Engineer: The target is a flavin reductase from Micromonospora: MSSGPVEHVASRPTWRCRACGTAWPCSPAKLRLLAEYRENLPNLMVYLVTLREEAAEQLAGLGGSEPPTDLHRRFTDWVPARPR

The starting nanobody is: QVQLVETGGGLVQTGGSLRLSCKASGRGIRFYAIGWFRQAPGKERDFVAKIIWLIGITTYADSVKGRFTISRDNASNMVYLLMNNLKPEDTAVYYCAALDLREHPPPDDDNFDYWGQGTQVTVSS

Backbone model:
């Protein structure tokens, strides 16, 4: 978002949240995604798997200084199996 | 940007088979969904099948399940639609389409961003 409030979206290539600076997806981003996709969690999973693979590629390109991360846990494991 | 070129259309008799090909050109094709759609004269464009490139999951319209198979080849960036047991109602222009799953997810629809020019399939009685 250009001039409005900063949304909780990922910066590339670091994958930090533009709003809060923590690893994306942050808690607000997770809540928004679960709300937006509550009727279509399979599509949310496809999206998050895609982003995980993009992030894996980009984080590997930053060199070896970043500690290993469990991208499966970070990107996908927080999604419930069924909508609430 | 992605470019899509369909080939393999033609005339075939009822009960016959045909394989359509879609060449996908562009960076990051592995992050796309690729689909086939068809449009008969005077009708709206209908979904036929799609494949999520990265994970290989496929989806089919009910009218083609069991007769059509979508697949992809990572080495050539090709997507295929194998159409068996063709019927006159399968007559249409078939379009290959692509959706970049990195940009932002669409809702639950199949609103695709890139489209080929289409290839004609005609099934005769």
């Amino acid at each position: 978002m250009s001039s409005g409030p900063v949304e909780h979206v990922a910066s590339r290539p670091t994958w930090r949240c533009r709003a809060c600076g923590t690893a994306w997806p942050c808690s607000p981003a997770k809540l928004r995604l679960l709300a937006e996709y509550r009727e279509n969690l399979p599509n949310l999973m496809v999206y998050l798997v895609t982003l995980r693979e993009e992030a894996a590629e980009q984080l590997a390109g930053l060199g070896g200084s970043e500690p290993p991360t469990d991208l499966h846990r970070r990107f996908t494991d927080w999604v419930p199996a069924r909508p609430r | 940007q992605v470019q899509l070129v369909e080939t393999g259309g033609g005339l075939v008799q009822t009960g016959g088979s045909l394989r359509l090909s879609c060449k996908a050109s562009g960076r990051g094709i592995r992050f796309y969904a690729i689909g086939w759609f068809r449009q008969a004269p005077g009708k709206e464009r209908d979904f036929v099948a799609k494949i999520i490139w990265l994970i290989g999951i496929t989806t089919y319209a009910d009218s083609v399940k069991g007769r059509f198979t979508i697949s992809r080849d990572n080495a050539s960036n090709m997507v295929y639609l194998l159409m068996n047991n063709l019927k006159p109602e399968d007559t249409a222009v078939y379009y290959c389409a692509a959706l970049d799953l990195r940009e932002h997810p669409p809702p639950d629809d199949d609103n695709f961003d890139y489209w080929g020019q289409g290839t004609q399939v005609t099934v005769s009685s």

How does it sit?

Analyst: Every structure and outcome here is predicted, with no binding measured. Numbering runs sequentially along each chain, without an antibody scheme.

The binder lies against a mostly helical surface. In CDR1, Arg30 forms a salt bridge with target Glu57, and Phe31 rests on target Thr50, Glu53 and Glu54. In CDR2, Ile52 meets target Val46, and Leu54 meets target Val49 and Glu53. In CDR3, Leu101 and Arg102 lean on target Thr50 and Glu54 respectively, while Pro105 and Pro107 make backbone hydrogen bonds to target Tyr37 and Asn43.

Engineer: Which way, if any, would swapping the binder's phenylalanine 31 to aspartate move binding?

Analyst: Sharply downward, in the prediction. No reliable pose emerges. The swap removes the ring's packing and probably puts a negative charge against target Glu53 and Glu54.

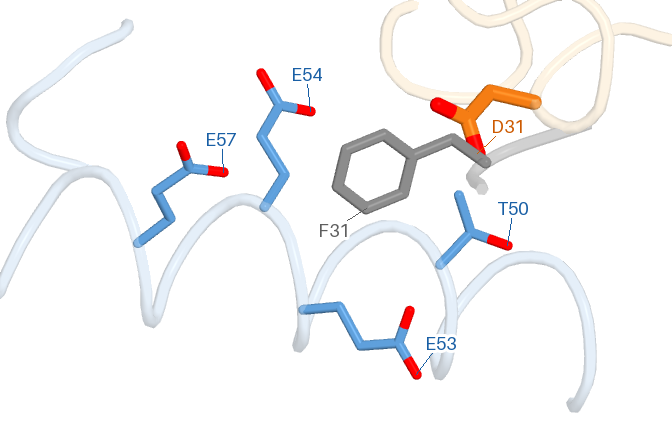
Phenylalanine 31 to aspartate, old side chain gray and new orange, with target Thr50, Glu53, Glu54 and Glu57 in blue. Only one of the repeated predictions is pictured each time, with dashes for its possible hydrogen bonds; the description keeps to bonds found in a majority of the models.

Engineer: Is binding diminished with isoleucine 57 to glutamine plus histidine 104 to glycine?

Analyst: No, it is predicted to improve, and this becomes the working design. Gln57 newly grazes target Val46, and position 104 still skims target Tyr47. Binder Pro106 gains a backbone hydrogen bond to target Asn43 and packing against Val46. Glycine may let the loop settle, though neither swap is tested alone.

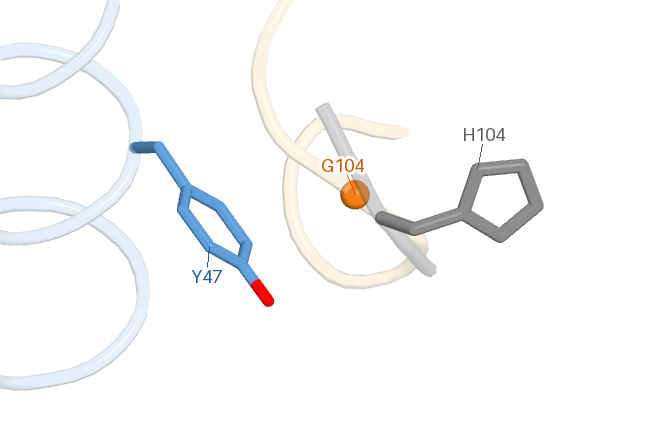
Histidine 104 to glycine, beside target Tyr47.

Engineer: Is glycine 104 to isoleucine with proline 105 to leucine worth it?

Analyst: Probably not; binding is predicted to fall. Ile104 reaches target Val9, but Leu105 gives up proline's close fit against target Tyr37 and Tyr47, and binder Pro106 lets go of target Asn43 and Val46.

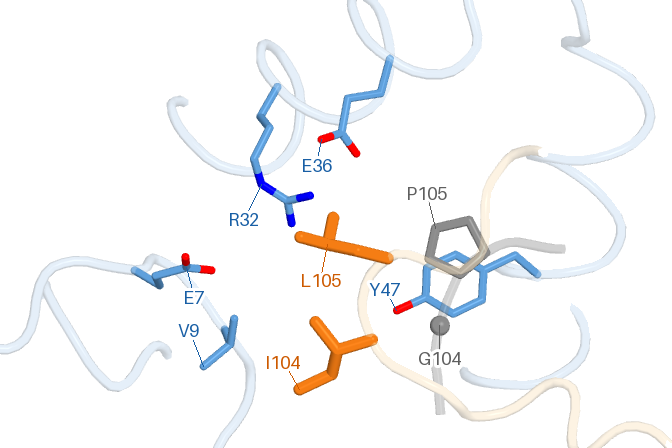
Glycine 104 to isoleucine and proline 105 to leucine near target Val9, Glu36 and Tyr47, with the old binder overlaid on the new pose.

Engineer: Where would proline 105 to tyrosine, proline 106 to lysine and aspartate 108 to asparagine take binding?

Analyst: Upward, as modelled, so all three join the working design. Tyr105 makes a backbone hydrogen bond to target Tyr37 and takes over Pro106's packing against target Asn43 and Val46. Lys106 pairs with target Glu36, while Asn108 drops aspartate's hydrogen bond to target Asn40. The ring and salt bridge plausibly outweigh the losses.

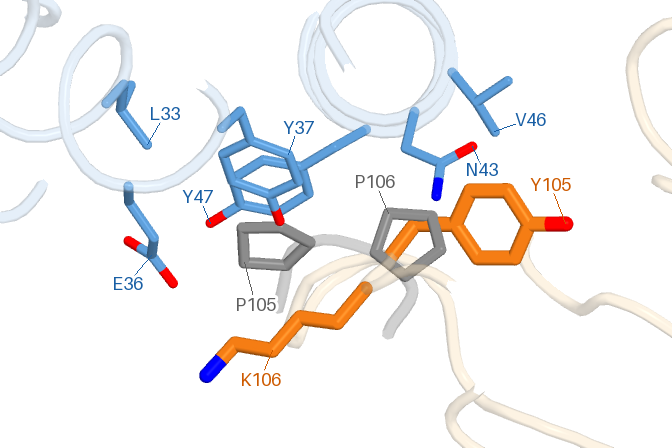
Proline 105 to tyrosine and proline 106 to lysine, with target Glu36, Tyr37, Asn43 and Val46.

Engineer: Does binding suffer with isoleucine 55 to phenylalanine, glutamate 103 to tryptophan and tyrosine 105 to histidine?

Analyst: Yes, a large loss is predicted. Phe55 sits more snugly on target Val46 and Val49, but binder Leu54 loses Val49. Trp103, like glutamate, only brushes target Tyr47, and His105 lacks tyrosine's hydrogen bond and packing.

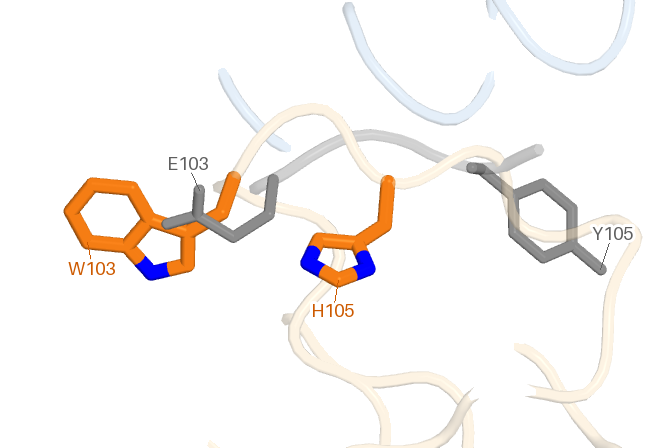
Glutamate 103 to tryptophan and tyrosine 105 to histidine, with the old binder overlaid on the new pose and no target residue in drawing range.

Engineer: Are leucine 54 to tyrosine, isoleucine 55 to tyrosine and proline 107 to histidine worthwhile together?

Analyst: Probably not; predicted binding falls steeply. The binder has no dependable placement. Larger rings may not fit where Leu54 meets target Val49 or Pro107 meets target Asn40 and Asn43.

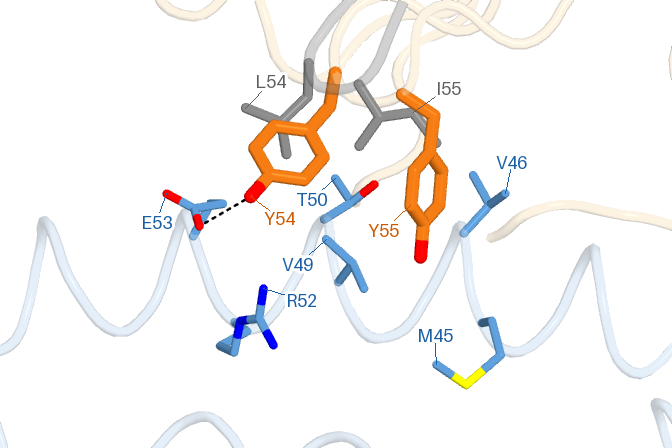
Leucine 54 and isoleucine 55, each to tyrosine, with target Val46, Val49 and Glu53.

Engineer: In what direction would leucine 101 to phenylalanine move binding?

Analyst: Far downward, by prediction. Leucine rests against target Thr50, whereas phenylalanine yields no trustworthy pose, suggesting too little room for a rigid ring.

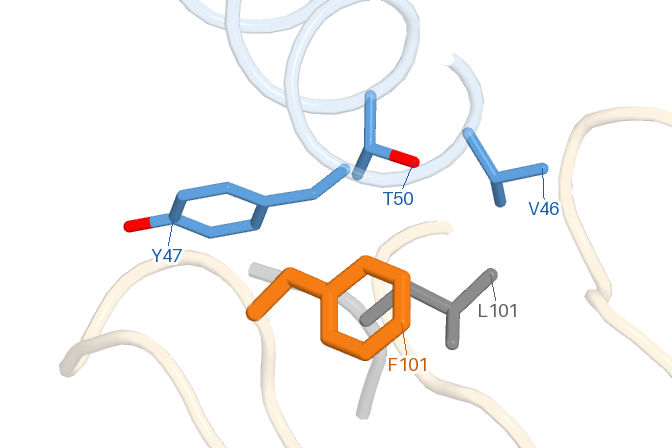
Leucine 101 to phenylalanine, with target Val46, Tyr47 and Thr50.

Engineer: Is binding diminished by leucine 54 to arginine?

Analyst: Yes, it is predicted to weaken. Arginine forms a salt bridge with target Glu53, but leaves target Val49 and approaches the target's positive Arg52. Repulsion and lost hydrophobic contact probably outweigh the bridge.

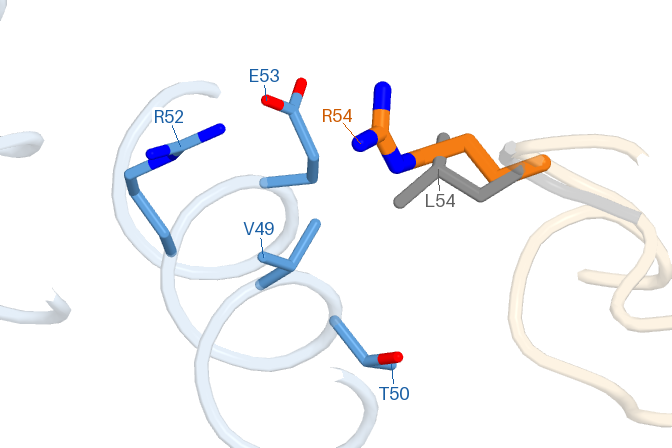
Leucine 54 to arginine, with target Val49, Arg52 and Glu53.

Engineer: I'm thinking about phenylalanine 31 to asparagine, leucine 101 to tryptophan and glycine 104 to phenylalanine. Worth it?

Analyst: Probably not; a large drop is expected. No convincing pose remains. Binder Phe31 and Leu101 both cover target Thr50, so replacing them may undo that patch, though the swaps cannot be separated.

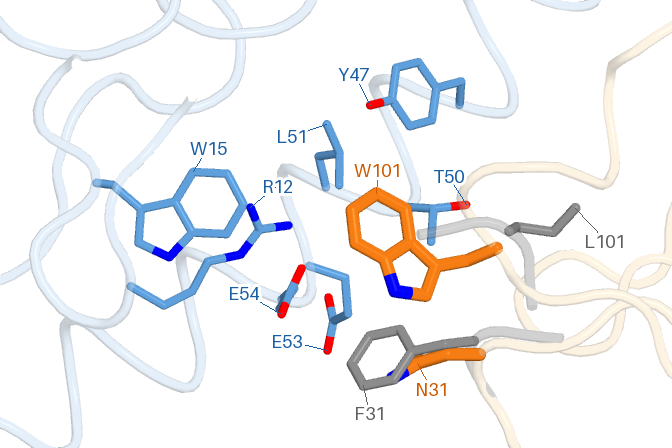
Phenylalanine 31 to asparagine and leucine 101 to tryptophan, overlaid on the earlier pose near target Tyr47, Thr50 and Glu54.

Engineer: Which way does binding go with leucine 54 to arginine, glutamate 103 to leucine and glycine 104 to serine?

Analyst: Steeply down, as computed. Arg54 again bridges to target Glu53, Leu103 finds no lasting partner, and Ser104 grazes target Tyr47. Despite new CDR3 contacts with the target's tyrosines, binder Arg30 and Lys106 lose salt bridges to target Glu53 and Glu36 respectively.

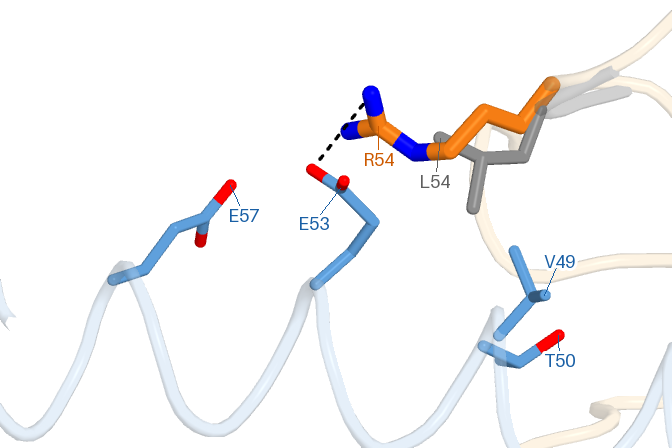
Leucine 54 to arginine, with target Val49, Thr50, Glu53 and Glu57.

Engineer: Is binding reduced with phenylalanine 31 to leucine and tyrosine 105 to proline?

Analyst: Yes, greatly, in the prediction. Leu31 keeps phenylalanine's partners, and Pro105 keeps the backbone bond but trades target Asn43 and Val46 for Tyr47. Salt bridges from binder Arg30 to target Glu57 and binder Lys106 to target Glu36 disappear, which may explain the loss.

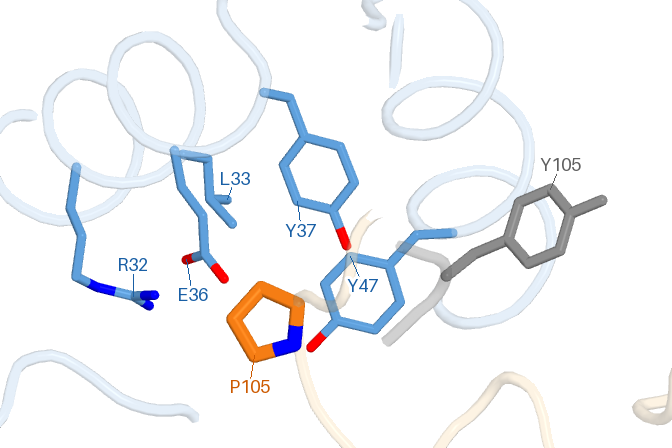
Tyrosine 105 to proline near target Glu36, Tyr37 and Tyr47, with the old binder overlaid on the new pose.

Engineer: Would leucine 101 to isoleucine be worth making?

Analyst: Probably, yes. A gain in binding is predicted, and it enters the working design. Ile101 keeps target Thr50 and adds Val46 and Tyr47. Branching nearer the backbone seems to suit this hydrophobic patch without adding bulk.

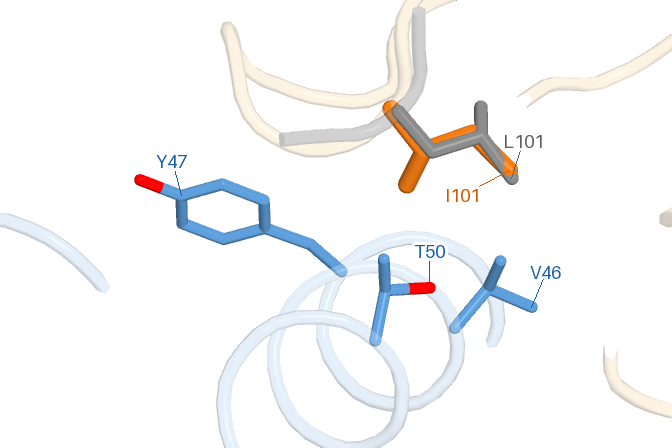
Leucine 101 to isoleucine, with target Val46, Tyr47 and Thr50.

Engineer: How would isoleucine 101 to glutamine with arginine 102 to threonine shift binding?

Analyst: Strongly downward, as modelled, with no reliable pose. Polar glutamine probably suits isoleucine's patch poorly, and threonine may be too short to reach target Leu51 and Glu54 as arginine does.

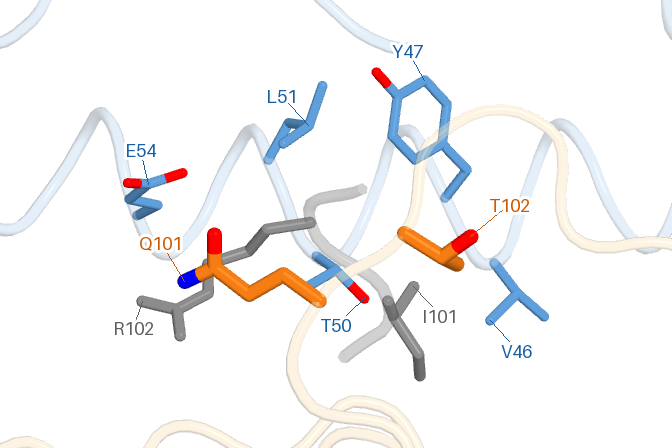
Isoleucine 101 to glutamine and arginine 102 to threonine, overlaid on the earlier pose near target Tyr47, Thr50, Leu51 and Glu54.

Engineer: Does tyrosine 105 to arginine diminish binding?

Analyst: Yes, the predicted loss is large. Tyrosine now lies across target Asn43, Val46 and Tyr47, whereas arginine merely brushes target Tyr37. Binder Lys106 loses its salt bridge, and a new one from binder Arg102 to target Glu54 apparently cannot compensate.

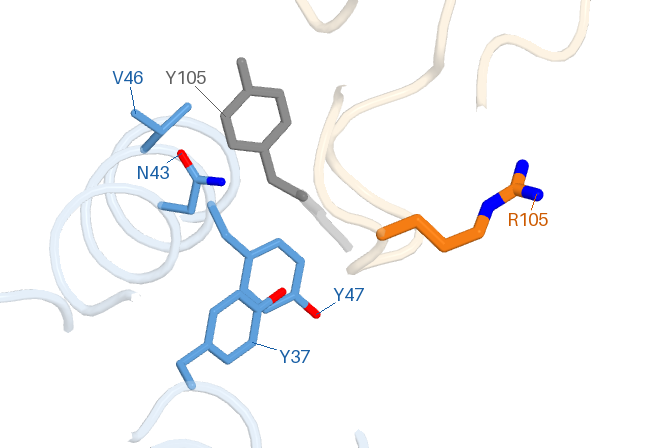
Tyrosine 105 to arginine, with target Tyr37, Asn43, Val46 and Tyr47.

Engineer: Is a trial of isoleucine 55 to leucine with glycine 104 to aspartate worthwhile?

Analyst: Probably not; binding is expected to fall. Leu55 settles against target Val46, but Asp104 has no stable contact. Binder Leu54 slips off target Val49, and binder Lys106 stops packing against target Glu36 and Tyr37.

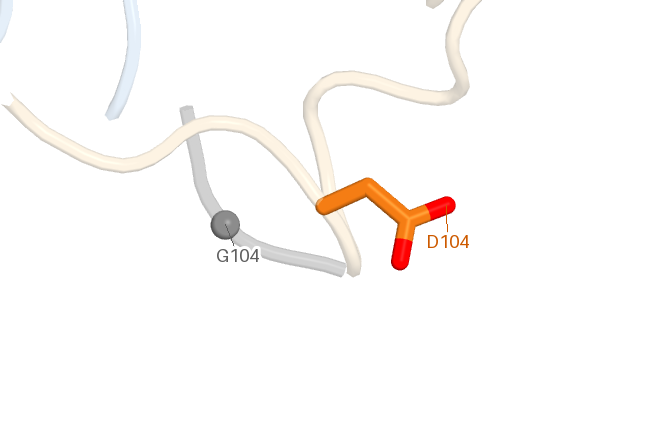
Glycine 104 to aspartate, with the old binder overlaid on the new pose and no target residue near enough to draw.

Engineer: Where does tyrosine 105 to leucine send binding?

Analyst: Downward, by prediction. Leucine preserves the backbone bond and contact with target Asn43 and Val46, but misses Tyr47, while binder Lys106 comes off target Tyr37. A smaller hydrophobic group seems to do only part of the ring's job.

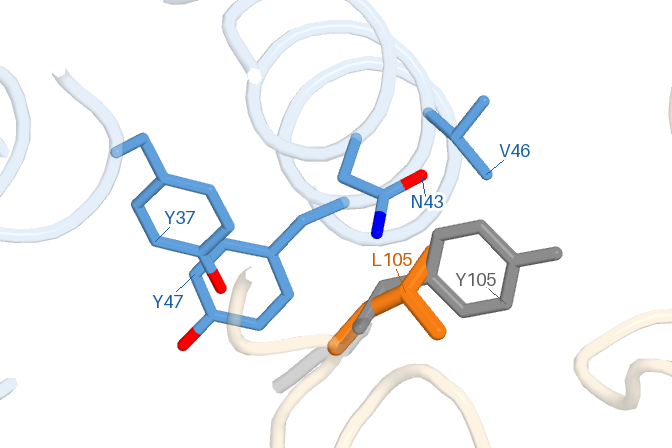
Tyrosine 105 to leucine, with target Tyr37, Asn43, Val46 and Tyr47.

Engineer: Is binding weakened by isoleucine 101 to alanine plus tyrosine 105 to proline?

Analyst: Yes, severely, as computed. Ala101 hardly reaches target Tyr47 and Thr50. Pro105 rests only on target Tyr37, without the hydrogen bond, and binder Lys106 loses its packing and salt bridge.

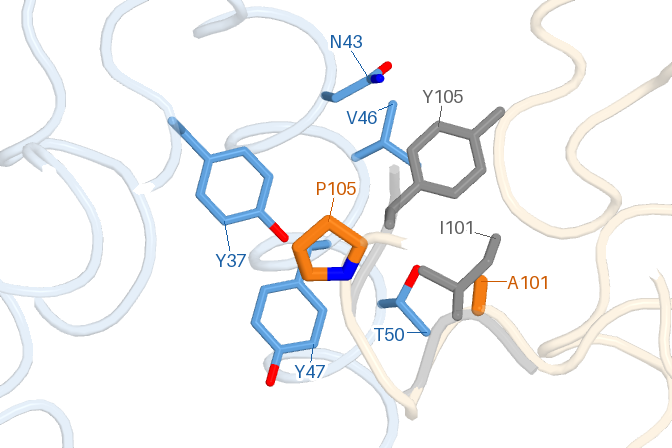
Isoleucine 101 to alanine and tyrosine 105 to proline, with target Tyr37, Val46, Tyr47 and Thr50.

Engineer: And tyrosine 105 to proline alone, worth it?

Analyst: Probably not; predicted binding falls. Pro105 just skims target Tyr37, and binder Lys106 again disengages. The drop is milder with Ile101 present, suggesting that alanine adds its own cost in the previous trial.

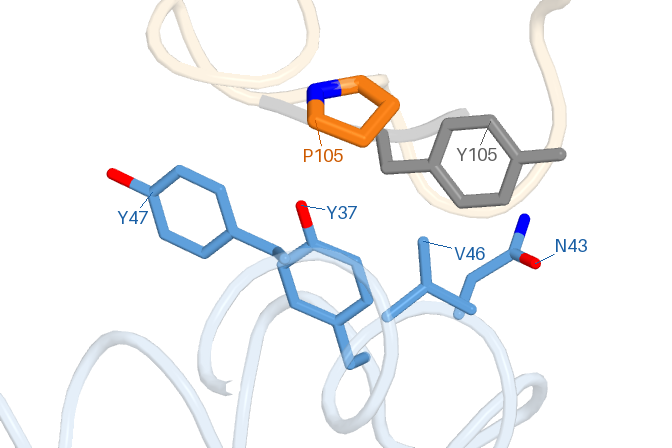
Tyrosine 105 to proline, with target Tyr37, Asn43, Val46 and Tyr47.

Engineer: Which way would glycine 104 to valine move binding?

Analyst: Far downward, in the prediction. Glycine's light touch on target Tyr37 and Tyr47 goes, as does binder Lys106's hold on target Glu36 and Tyr37. Glycine may permit a loop shape that branched valine resists.

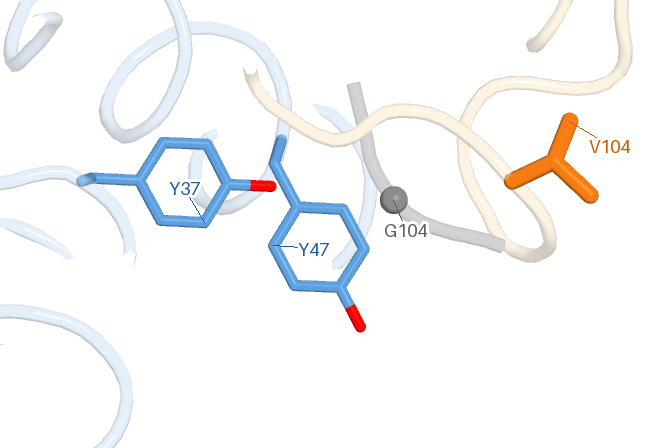
Glycine 104 to valine, with target Tyr37 and Tyr47.

Engineer: Which design comes out best?

Analyst: The working design carrying Gln57, Ile101, Gly104, Tyr105, Lys106 and Asn108. It has a confidently modelled interface and is predicted to bind far better than the start: QVQLVETGGGLVQTGGSLRLSCKASGRGIRFYAIGWFRQAPGKERDFVAKIIWLIGQTTYADSVKGRFTISRDNASNMVYLLMNNLKPEDTAVYYCAALDIREGYKPNDDNFDYWGQGTQVTVSS

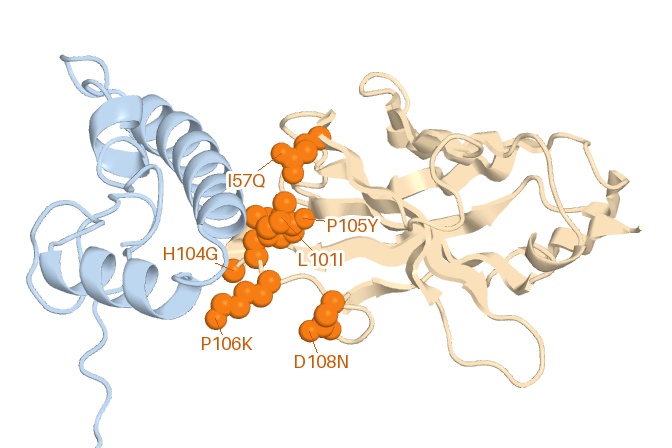
The final complex, target pale blue and binder pale orange, with side chains that differ from the start as orange spheres.

Engineer: What does this target want from a binder?

Analyst: The predictions favor closely fitted hydrophobic side chains flanked by positive charges. On the binder, that means Phe31 over target Thr50, Glu53 and Glu54, Ile52 and Leu54 against target Val46 and Val49, and Ile101 across target Val46, Tyr47 and Thr50. Binder Arg30 and Lys106 pair with target Glu57 and Glu36, while binder Arg102 lies along target Leu51 and Glu54. In CDR3, they favor flexible Gly104 and aromatic Tyr105, which seem to position Lys106.

They disfavor an acid at binder position 31, a ring or a tiny side chain at 101, arginine at 54, and every tested replacement for Gly104 or Tyr105. Here, a new contact seldom appears to repay the loss of established packing.